# Reading a Nanobody Interface on a Plant ADF-H Domain

The target was an ADF-H domain-containing protein from Fabaceae, the legume family; domains of this fold are best known for binding actin. The binder was a nanobody of 114 residues. Both chains are numbered sequentially from the first residue shown, so the nanobody numbers do not follow an antibody numbering scheme.

Target sequence: MANAASGMAVHDDCKLRFLELKTKRTHRFIVFKIEEQQKQVIVEKLGEPAQGYEDFTASLPADECRYAVYDFEYLTEGNVPKSRIFFIAWSPDTSRVRSKMIYASSKDRFKRELDGIQVELQATDPTEMGLDVFKSRAN

Starting nanobody: QVQLVESGGGLVQAGGSLRLSCAASGSILSGSIRGWYRQAPGKQRELVAAIMRYGTIIYADSVKGRFTLSRDNAKNTVYLQMNSLKPEDTAVYYCNVEDDEDYWGQGTQVTVSS

Predicted starting complex, target first:
């Protein structure tokens, strides 16, 4: 199944589920996967509203690339609750080079389909997705 | 333009009750009111009770079991039921909104006499 001549297609579910996360708060996070044969980005996993940071990080495969969005809640130093919608580009060092290249080259176009991303995080190992990294980037 | 209307404060004897309300209007989306903070004379503003985005309610230790936070999303209004009030609860109570992290209304005075 061939994509459009100008690159990686975006399955309709990606925008639909992101809109639900943003406006209805029915998903805490979304994990997206590129289907290389079909040249499209699809929704792979949806996080439940009650899930949090540990559930999100556990949802990412250790040795495969993914995109994700995660609605990160935190308290500021003044104990003010806040949230930010993060876009995560997960490209672990142990993943295949071709996969890293495909995810890197498709990223900006895919992000453009998701209106309302507030913070972008690029990570190649678990320490780059530590809770402290989320808190630092959210401020 | 955001507008916050805080109400329900007043003078009450120790052991009494008050119910605060905070309504937001204007460009604020449903569910954007976080909760309540308070500031006593000579002290820093502190959290009293807040609703996290996904519904978890957090309380300061000093008010747990006495105060109850609730939200009416249809009215974009947050309530703080304050029971078993103590003189230490005397403060100006402020609500806060998600859209502007530093936006605070005028506040409503709560005074608890012994």
């Amino acid at each position: 199944m061939a994509n459009a001549a100008s690159g990686m297609a975006v399955h309709d579910d990606c925008k639909l589920r992101f809109l639900e996360l943003k406006t209805k708060r029915t998903h805490r996070f979304i994990v997206f996967k590129i289907e290389e044969q079909q040249k499209q980005v699809i929704v792979e996993k949806l996080g439940e509203p009650a899930q949090g940071y540990e559930d999100f990080t556990a949802s990412l495969p250790a040795d495969e690339c993914r995109y994700a969005v995660y609605d990160f809640e935190y308290l500021t130093e003044g104990n003010v609750p806040k949230s930010r919608i993060f876009f995560i580009a997960w490209s672990p060092d142990t993943s295949r080079v071709r996969s890293k290249m495909i995810y890197a080259s498709s990223k900006d176009r895919f992000k453009r389909e998701l209106d309302g991303i507030q913070v972008e995080l690029q990570a190649t190992d678990p320490t780059e997705m530590g809770l402290d990294v989320f808190k630092s980037r959210a401020n | 333009q955001v507008q916050l209307v805080e109400s329900g404060g007043g003078l009450v004897q120790a052991g009494g009750s008050l119910r605060l309300s905070c309504a937001a209007s204007g460009s604020i989306l449903s569910g954007s009111i976080r909760g309540w903070y308070r500031q006593a004379p000579g002290k820093q503003r502190e959290l009293v009770a807040a609703i996290m985005r996904y519904g978890t309610i957090i309380y300061a230790d000093s008010v747990k079991g006495r105060f109850t936070l609730s939200r009416d999303n249809a009215k974009n209004t947050v309530y703080l039921q304050m029971n078993s009030l103590k003189p230490e609860d005397t403060a100006v109570y402020y609500c806060n909104v998600e859209d502007d992290e530093d936006y605070w209304g005028q506040g409503t005075q709560v005074t608890v006499s012994s």

Every structure and every outcome below was computed, not measured: each verdict on binding is a prediction that rests on a modelled interface.

The modelled site on the target combined charged and greasy surface. Arg25 and Pro49 lay in loops, while Arg28, Asp71, Glu73, Leu75, Val80, Pro81 and Ser83 lay in strands. Most of the starting nanobody's contacts came from CDR2. There, Tyr54 was the busiest residue, packing against Arg25, Arg28, Pro49, Asp71 and Glu73 and hydrogen bonding to Asp71. Its neighbour Arg53 lay against Arg25, hydrogen bonded to Ser83, and used its backbone to hydrogen bond to Glu73. Met52 covered Glu73, Leu75 and Pro81, Ala50 touched Pro81, and Ile58 reached Leu75. Outside CDR2, Arg34 in CDR1 met Val80 and Pro81, and the framework residue Tyr37 packed on Asn79 and Val80 while hydrogen bonding to the backbone of Asn79.

In each trial, mutations were made to the template, meaning the best design up to that point. The starting nanobody was the first template.

## 1. Tyr54Arg

Trial 1 carried a single CDR2 mutation, Tyr54Arg. The variant was expected to be a weaker binder than the template, so the starting design was kept. Tyr54 had offered an aromatic ring to a mixed patch of the target, along with a hydrogen bond to Asp71. The arginine variant could not be placed reliably in the model, so its new contacts are unknown. A likely reason is the loss of the ring, together with a positive charge arriving near the target's Arg25 and Arg28.

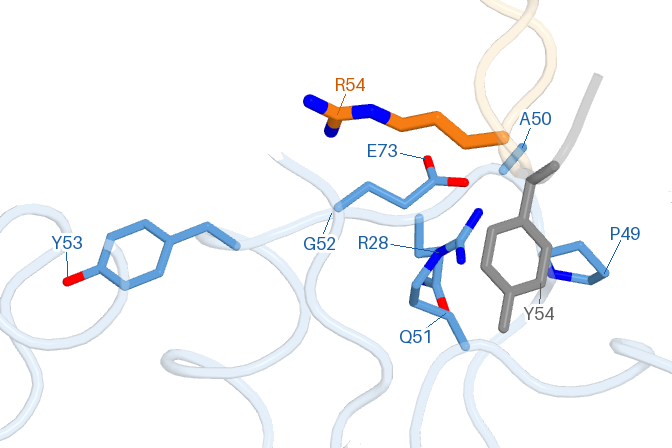
The Tyr54Arg mutation, with the old side chain in gray, the new one in orange and target residues, including Arg28, Pro49 and Glu73, in blue. In every panel, a dashed line is a polar contact in that particular model; the discussion ignores those that don't recur across predictions.

## 2. Arg53Asn

Trial 2 changed the neighbouring CDR2 residue, Arg53Asn. This variant was expected to be a stronger binder than the template and became the new one. Arg53 had sat close to the target's Arg25, placing two positive charges side by side. Asn53 still packed on Arg25, still hydrogen bonded to Ser83, and kept its backbone hydrogen bond to Glu73. Elsewhere, Glu98 in CDR3 gained a salt bridge with the target's Arg84. The gain probably owes something to removing the like charge while preserving the polar contacts.

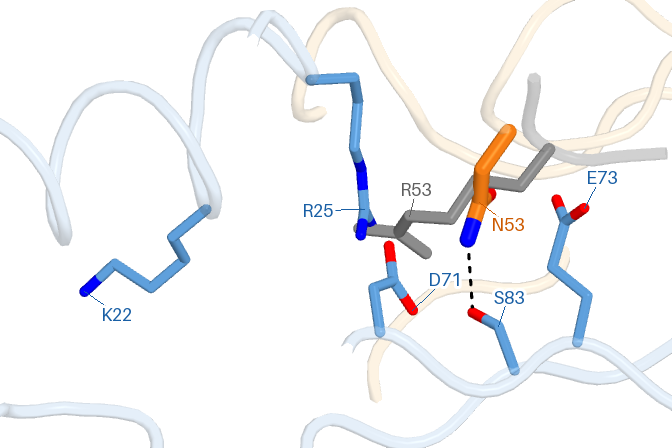
The Arg53Asn mutation beside target residues Arg25, Asp71, Glu73 and Ser83.

## 3. Met52Arg and Tyr54Trp

Trial 3 combined two CDR2 mutations, Met52Arg and Tyr54Trp. The pair was expected to be a far weaker binder, and the template did not change. In the template, Met52 packed on Glu73 and Pro81. Tyr54 covered its usual patch, with hydrogen bonds to Asp71 and to the backbone of His27. No dependable placement emerged for the double variant, so neither new side chain can be assigned contacts. Neither swap is an obvious mismatch, since arginine could suit Glu73 and tryptophan remains aromatic. The contacts therefore leave the result unexplained, and the two effects cannot be separated.

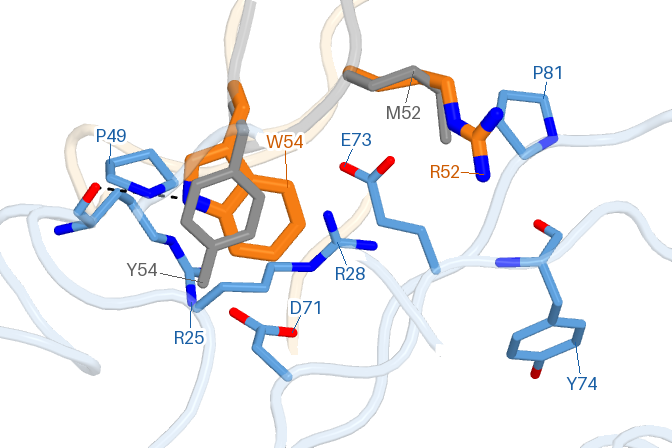
The Met52Arg and Tyr54Trp mutations near target residues Arg25, Arg28, Asp71, Glu73 and Pro81.

## 4. Leu29Pro

Trial 4 tested Leu29Pro in CDR1. The variant was expected to bind about as well as the template, which was retained. Leu29 had made only marginal contact with the target's Lys22 and Thr23; Pro29 packed a little more definitely on Thr23 and no longer touched Lys22. Such a small exchange at the edge of the interface fits an outcome with no clear change.

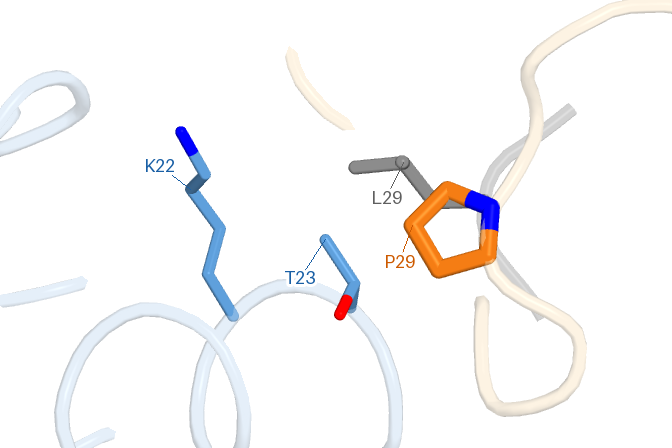
The Leu29Pro mutation beside target residues Lys22 and Thr23.

## 5. Ile33Tyr and Met52Tyr

Trial 5 placed tyrosine at two positions, Ile33Tyr in CDR1 and Met52Tyr in CDR2. Together they were expected to make a far weaker binder, and the template stood. Ile33 had packed on Pro81 and Lys82, and Met52 on Glu73 and Pro81, so both mutations fell around the same proline. The model gave no trustworthy position for the variant. Two bulkier side chains may have been too much for this shared surface, though the trial cannot say which one mattered more.

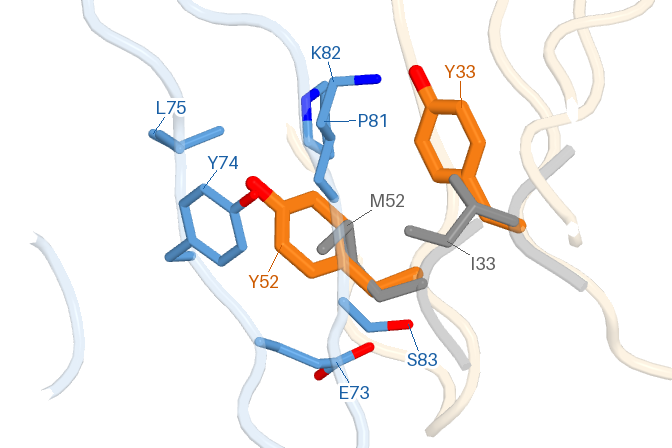
The Ile33Tyr and Met52Tyr mutations around target residues Glu73, Leu75, Pro81 and Lys82.

## 6. Ile33Tyr and Asp100Thr

Trial 6 joined Ile33Tyr in CDR1 to Asp100Thr in CDR3. The variant was expected to be a far weaker binder, leaving the template in place. Ile33 supplied greasy contact to Pro81 and the flank of Lys82, whereas Asp100 only grazed the target's Gln118. Once more the modelled complex was too uncertain to show what the new residues touched. Replacing isoleucine with a larger, more polar residue may have disturbed the packing, but Asp100Thr changed at the same time and cannot be excluded.

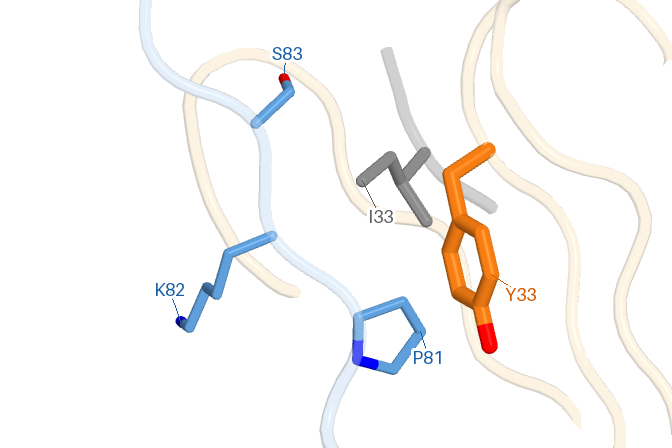
The Ile33Tyr mutation near target residues Pro81, Lys82 and Ser83.

## 7. Met52Asp, Tyr54Asp and Asp100Gln

Trial 7 made three mutations: Met52Asp and Tyr54Asp in CDR2, and Asp100Gln in CDR3. The result was expected to be a far weaker binder, and the template was kept. Met52 and Tyr54 had both rested against Glu73, and Tyr54 against Asp71 as well. The triple variant had no reliable modelled placement. Charge offers a plausible reason, since two new aspartates would face a part of the target that is already acidic. The share owed to each mutation remains unknown.

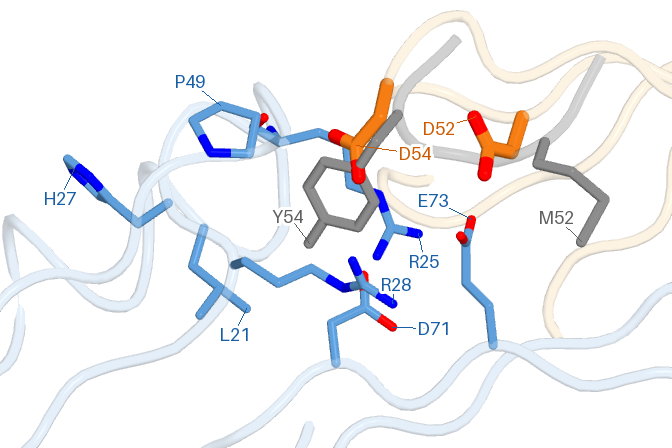
The Met52Asp and Tyr54Asp mutations, with the variant laid onto the earlier design's pose, near target residues Arg25, Arg28, Asp71 and Glu73.

## 8. Asn96Val

Trial 8 changed one CDR3 residue, Asn96Val. It was expected to be a far weaker binder than the template, which was not replaced. Asn96 had no lasting contact with the target, and the variant's own position could not be modelled with assurance. Nothing in the contacts accounts for so large a predicted drop.

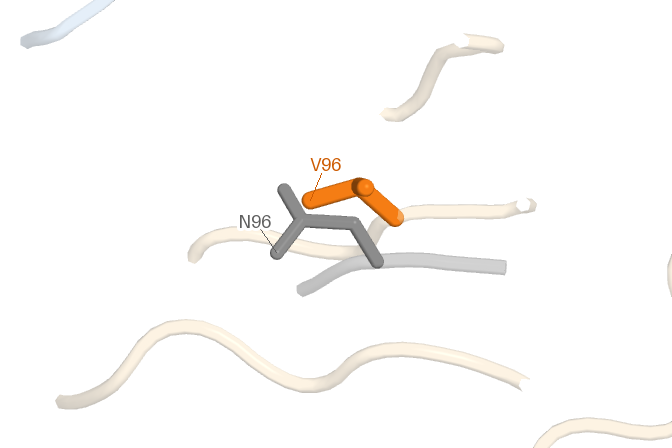
The Asn96Val mutation, with no target residue close enough to be drawn.

## 9. Ala50Phe and Asn53Asp

Trial 9 paired Ala50Phe with Asn53Asp, both in CDR2. The pair was expected to be a far weaker binder, so the template carried on. Ala50 lightly brushed Pro81. Asn53 packed on Arg25, hydrogen bonded to Ser83, and made a backbone hydrogen bond to Glu73. The new contacts could not be read from the uncertain model. Phenylalanine is much larger than alanine and may have crowded the interface, but the part played by Asn53Asp cannot be isolated.

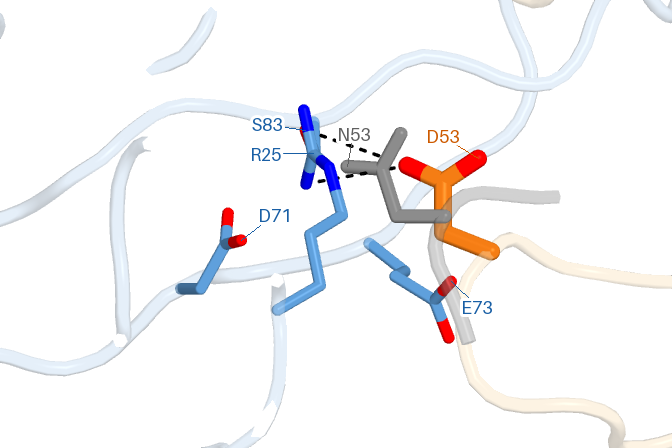
The Asn53Asp mutation beside target residues Arg25, Asp71, Glu73 and Ser83.

## 10. Asn53Tyr and Tyr54Asp

Trial 10 altered two adjacent CDR2 residues, Asn53Tyr and Tyr54Asp. The variant was expected to be a weaker binder, and the template remained. The mutations replaced a compact polar residue at Arg25 and Ser83, and the aromatic residue spanning Arg25 to Glu73. No firm placement was obtained. One likely contributor is Tyr54Asp, which removed the ring and brought a negative charge towards Asp71 and Glu73, although Asn53Tyr may also have contributed.

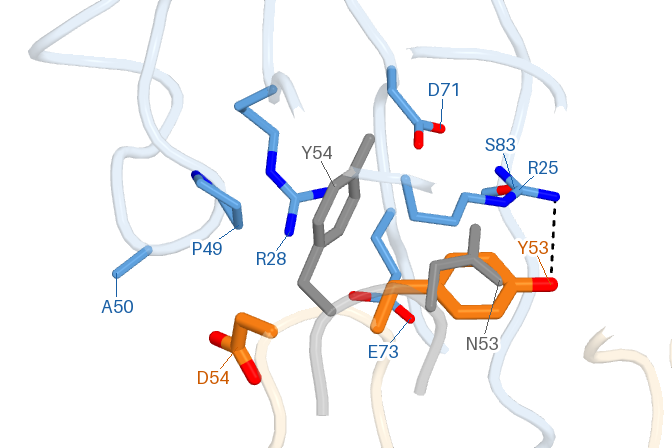
The Asn53Tyr and Tyr54Asp mutations near target residues Arg25, Arg28, Asp71, Glu73 and Ser83.

## 11. Ile33Val and Met52Gln

Trial 11 combined Ile33Val in CDR1 with Met52Gln in CDR2. It was expected to be a weaker binder, and the template was unchanged. Here the contacts could be followed. Val33 only skimmed Pro81 and lost Lys82, while Gln52 still packed on Glu73 and Pro81, and Tyr37 gained packing on Val80. The smaller valine probably covered less of the target, though Met52Gln was not tested separately.

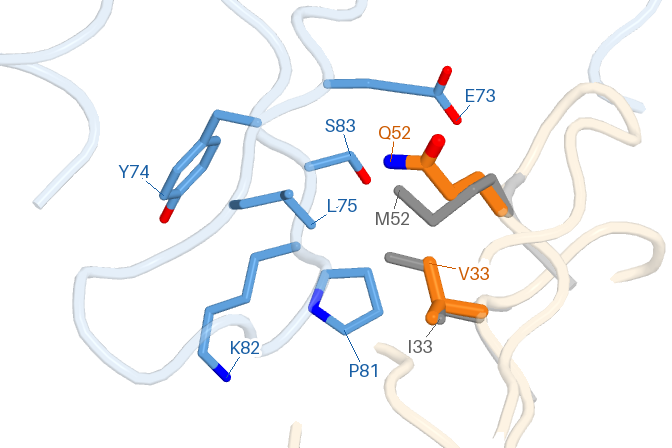
The Ile33Val and Met52Gln mutations around target residues Glu73, Leu75, Pro81 and Lys82.

## 12. Gly31Trp and Ile33Ser

Trial 12 introduced Gly31Trp and Ile33Ser, both in CDR1. The pair was expected to be a weaker binder, and the template was held. Despite its size, Trp31 made no more of Arg25 than the slight contact Gly31 had. Ser33 kept Pro81 but lost Lys82. Tyr37, Leu47 and Met52 picked up packing on Val80, Asn79 and Leu75 respectively, while the salt bridge from Glu98 to Arg84 disappeared. The lost ion pair and the smaller, polar residue at position 33 may together have outweighed those gains.

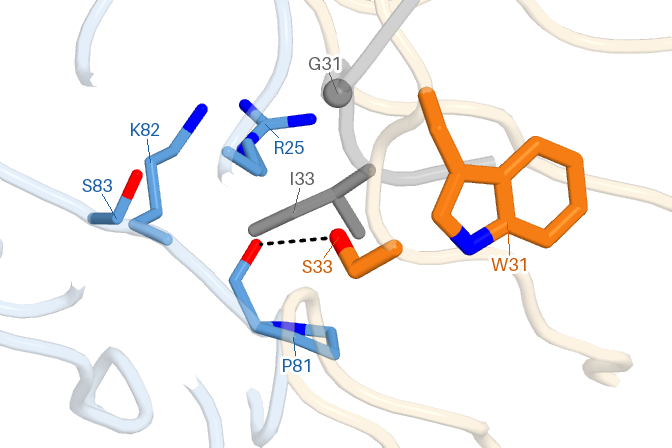
The Gly31Trp and Ile33Ser mutations near target residues Arg25, Pro81, Lys82 and Ser83.

## 13. Met52Arg and Asp102Ala

Trial 13 joined Met52Arg in CDR2 to Asp102Ala in CDR3. This variant was expected to be a stronger binder and became the template. Arg52 packed on Glu73 and Pro81, just as Met52 had. Asp102 gave up a salt bridge with Lys82, and Ala102 made no lasting contact. The Glu98 salt bridge with Arg84 was also lost, while Tyr37 gained Val80 and Ala50 packed more firmly on Pro81. A positive residue beside the acidic Glu73 is a plausible source of benefit, but the pair was not separated.

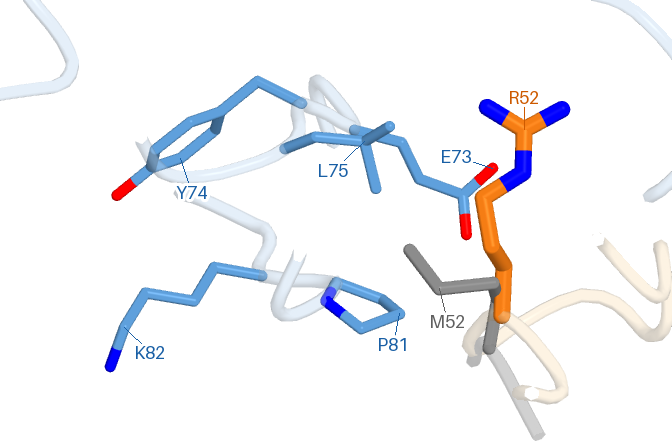
The Met52Arg mutation beside target residues Glu73, Leu75, Pro81 and Lys82.

## 14. Tyr54Trp and Asn96Val

Trial 14 tested Tyr54Trp in CDR2 with Asn96Val in CDR3. The variant was expected to be a weaker binder, and the template from trial 13 stayed. Trp54 covered the same five residues as Tyr54 but lost the hydrogen bond to Asp71 and the backbone hydrogen bond to Glu73. Val96 packed on Val80, as did Arg34, which also moved out of range of the like-charged Arg25. Asp100 gained a backbone hydrogen bond to Lys82. The two lost hydrogen bonds may have cost more than the added packing returned.

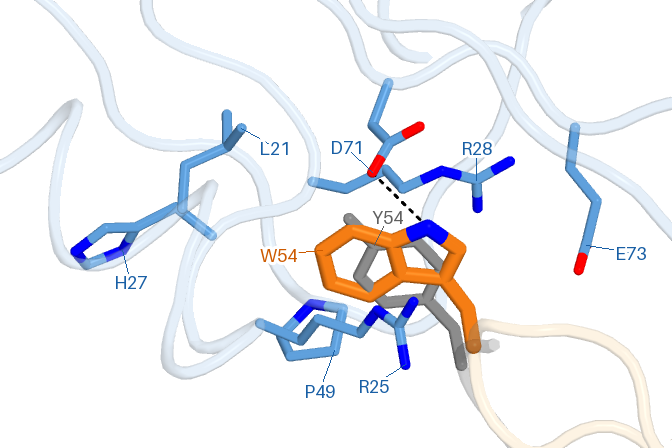
The Tyr54Trp mutation among target residues Arg25, His27, Arg28, Pro49, Asp71 and Glu73.

## 15. Tyr54Trp, Thr56Gly and Asn96Val

Trial 15 carried Tyr54Trp, Thr56Gly and Asn96Val. It was expected to be a far stronger binder than the template and replaced it. Trp54 kept Tyr54's packing, added His27, and retained the hydrogen bond to Asp71 and the backbone hydrogen bond to Glu73. Asn53 gained a hydrogen bond to Arg25, Arg34 packed on Val80 away from Arg25, and Asp100 made a backbone hydrogen bond to Lys82. Val96 only grazed Val80. Compared with trial 14, the sole difference was Thr56Gly, so in this setting glycine turned a predicted loss into a large predicted gain. Neither Thr56 nor Gly56 steadily touched the target, so any help was probably indirect, and the contacts do not show how it arose.

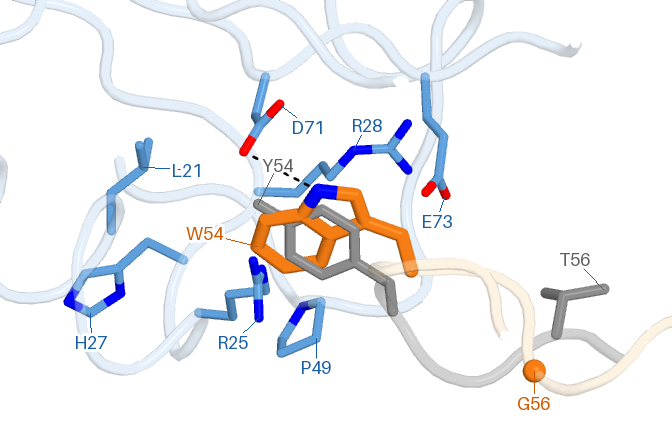
The Tyr54Trp and Thr56Gly mutations near target residues Arg25, His27, Arg28, Pro49, Asp71 and Glu73.

## The best design

The variant from trial 15 was the best overall, and was expected to be a far stronger binder than the starting nanobody. It differed by Met52Arg, Arg53Asn, Tyr54Trp, Thr56Gly, Asn96Val and Asp102Ala.

Final nanobody: QVQLVESGGGLVQAGGSLRLSCAASGSILSGSIRGWYRQAPGKQRELVAAIRNWGGIIYADSVKGRFTLSRDNAKNTVYLQMNSLKPEDTAVYYCVVEDDEAYWGQGTQVTVSS

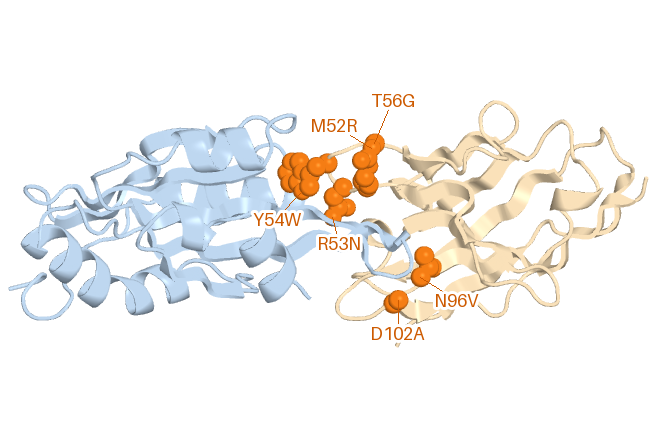
The whole final complex, with the target in pale blue, the nanobody in pale orange and the side chains that differ from the start as orange spheres.

## What this target wants from a binder

The predictions favor a CDR2-centred interface. Position 54 needs a broad aromatic residue across Arg25, Arg28, Pro49, Asp71 and Glu73. Tyrosine served well, and tryptophan was better only in the company of Gly56 and Val96. Arginine was expected to weaken binding there, as were the combinations containing aspartate. Position 53 favored compact, neutral asparagine, which met Arg25 and Ser83 without arginine's like charge.

Position 52 should pack on Glu73 and Pro81. Methionine did so, and arginine did so in both later gains, but arginine's value depended on its partners, as trial 3 showed. Aspartate, tyrosine and glutamine appeared there only in weaker combinations. Position 50 is best kept small, although phenylalanine was tested only alongside another mutation. At position 33, every replacement for isoleucine came in a variant predicted to be weaker, always with a second change, so keeping it is the cautious choice.

Around these, Arg34 and Tyr37 supported the contact with Val80. In the final model, the acidic CDR3 residues Glu98 and Asp100 formed salt bridges with Lys82 and Arg84, so acidic groups suit this basic edge. The predictions advise against placing negative charge near Asp71 and Glu73, or positive charge close to Arg25. They also warn against judging a mutation by its contacts alone: Asn96Val was predicted to be harmful by itself yet belonged to the best design, and Gly56 mattered without steadily touching the target.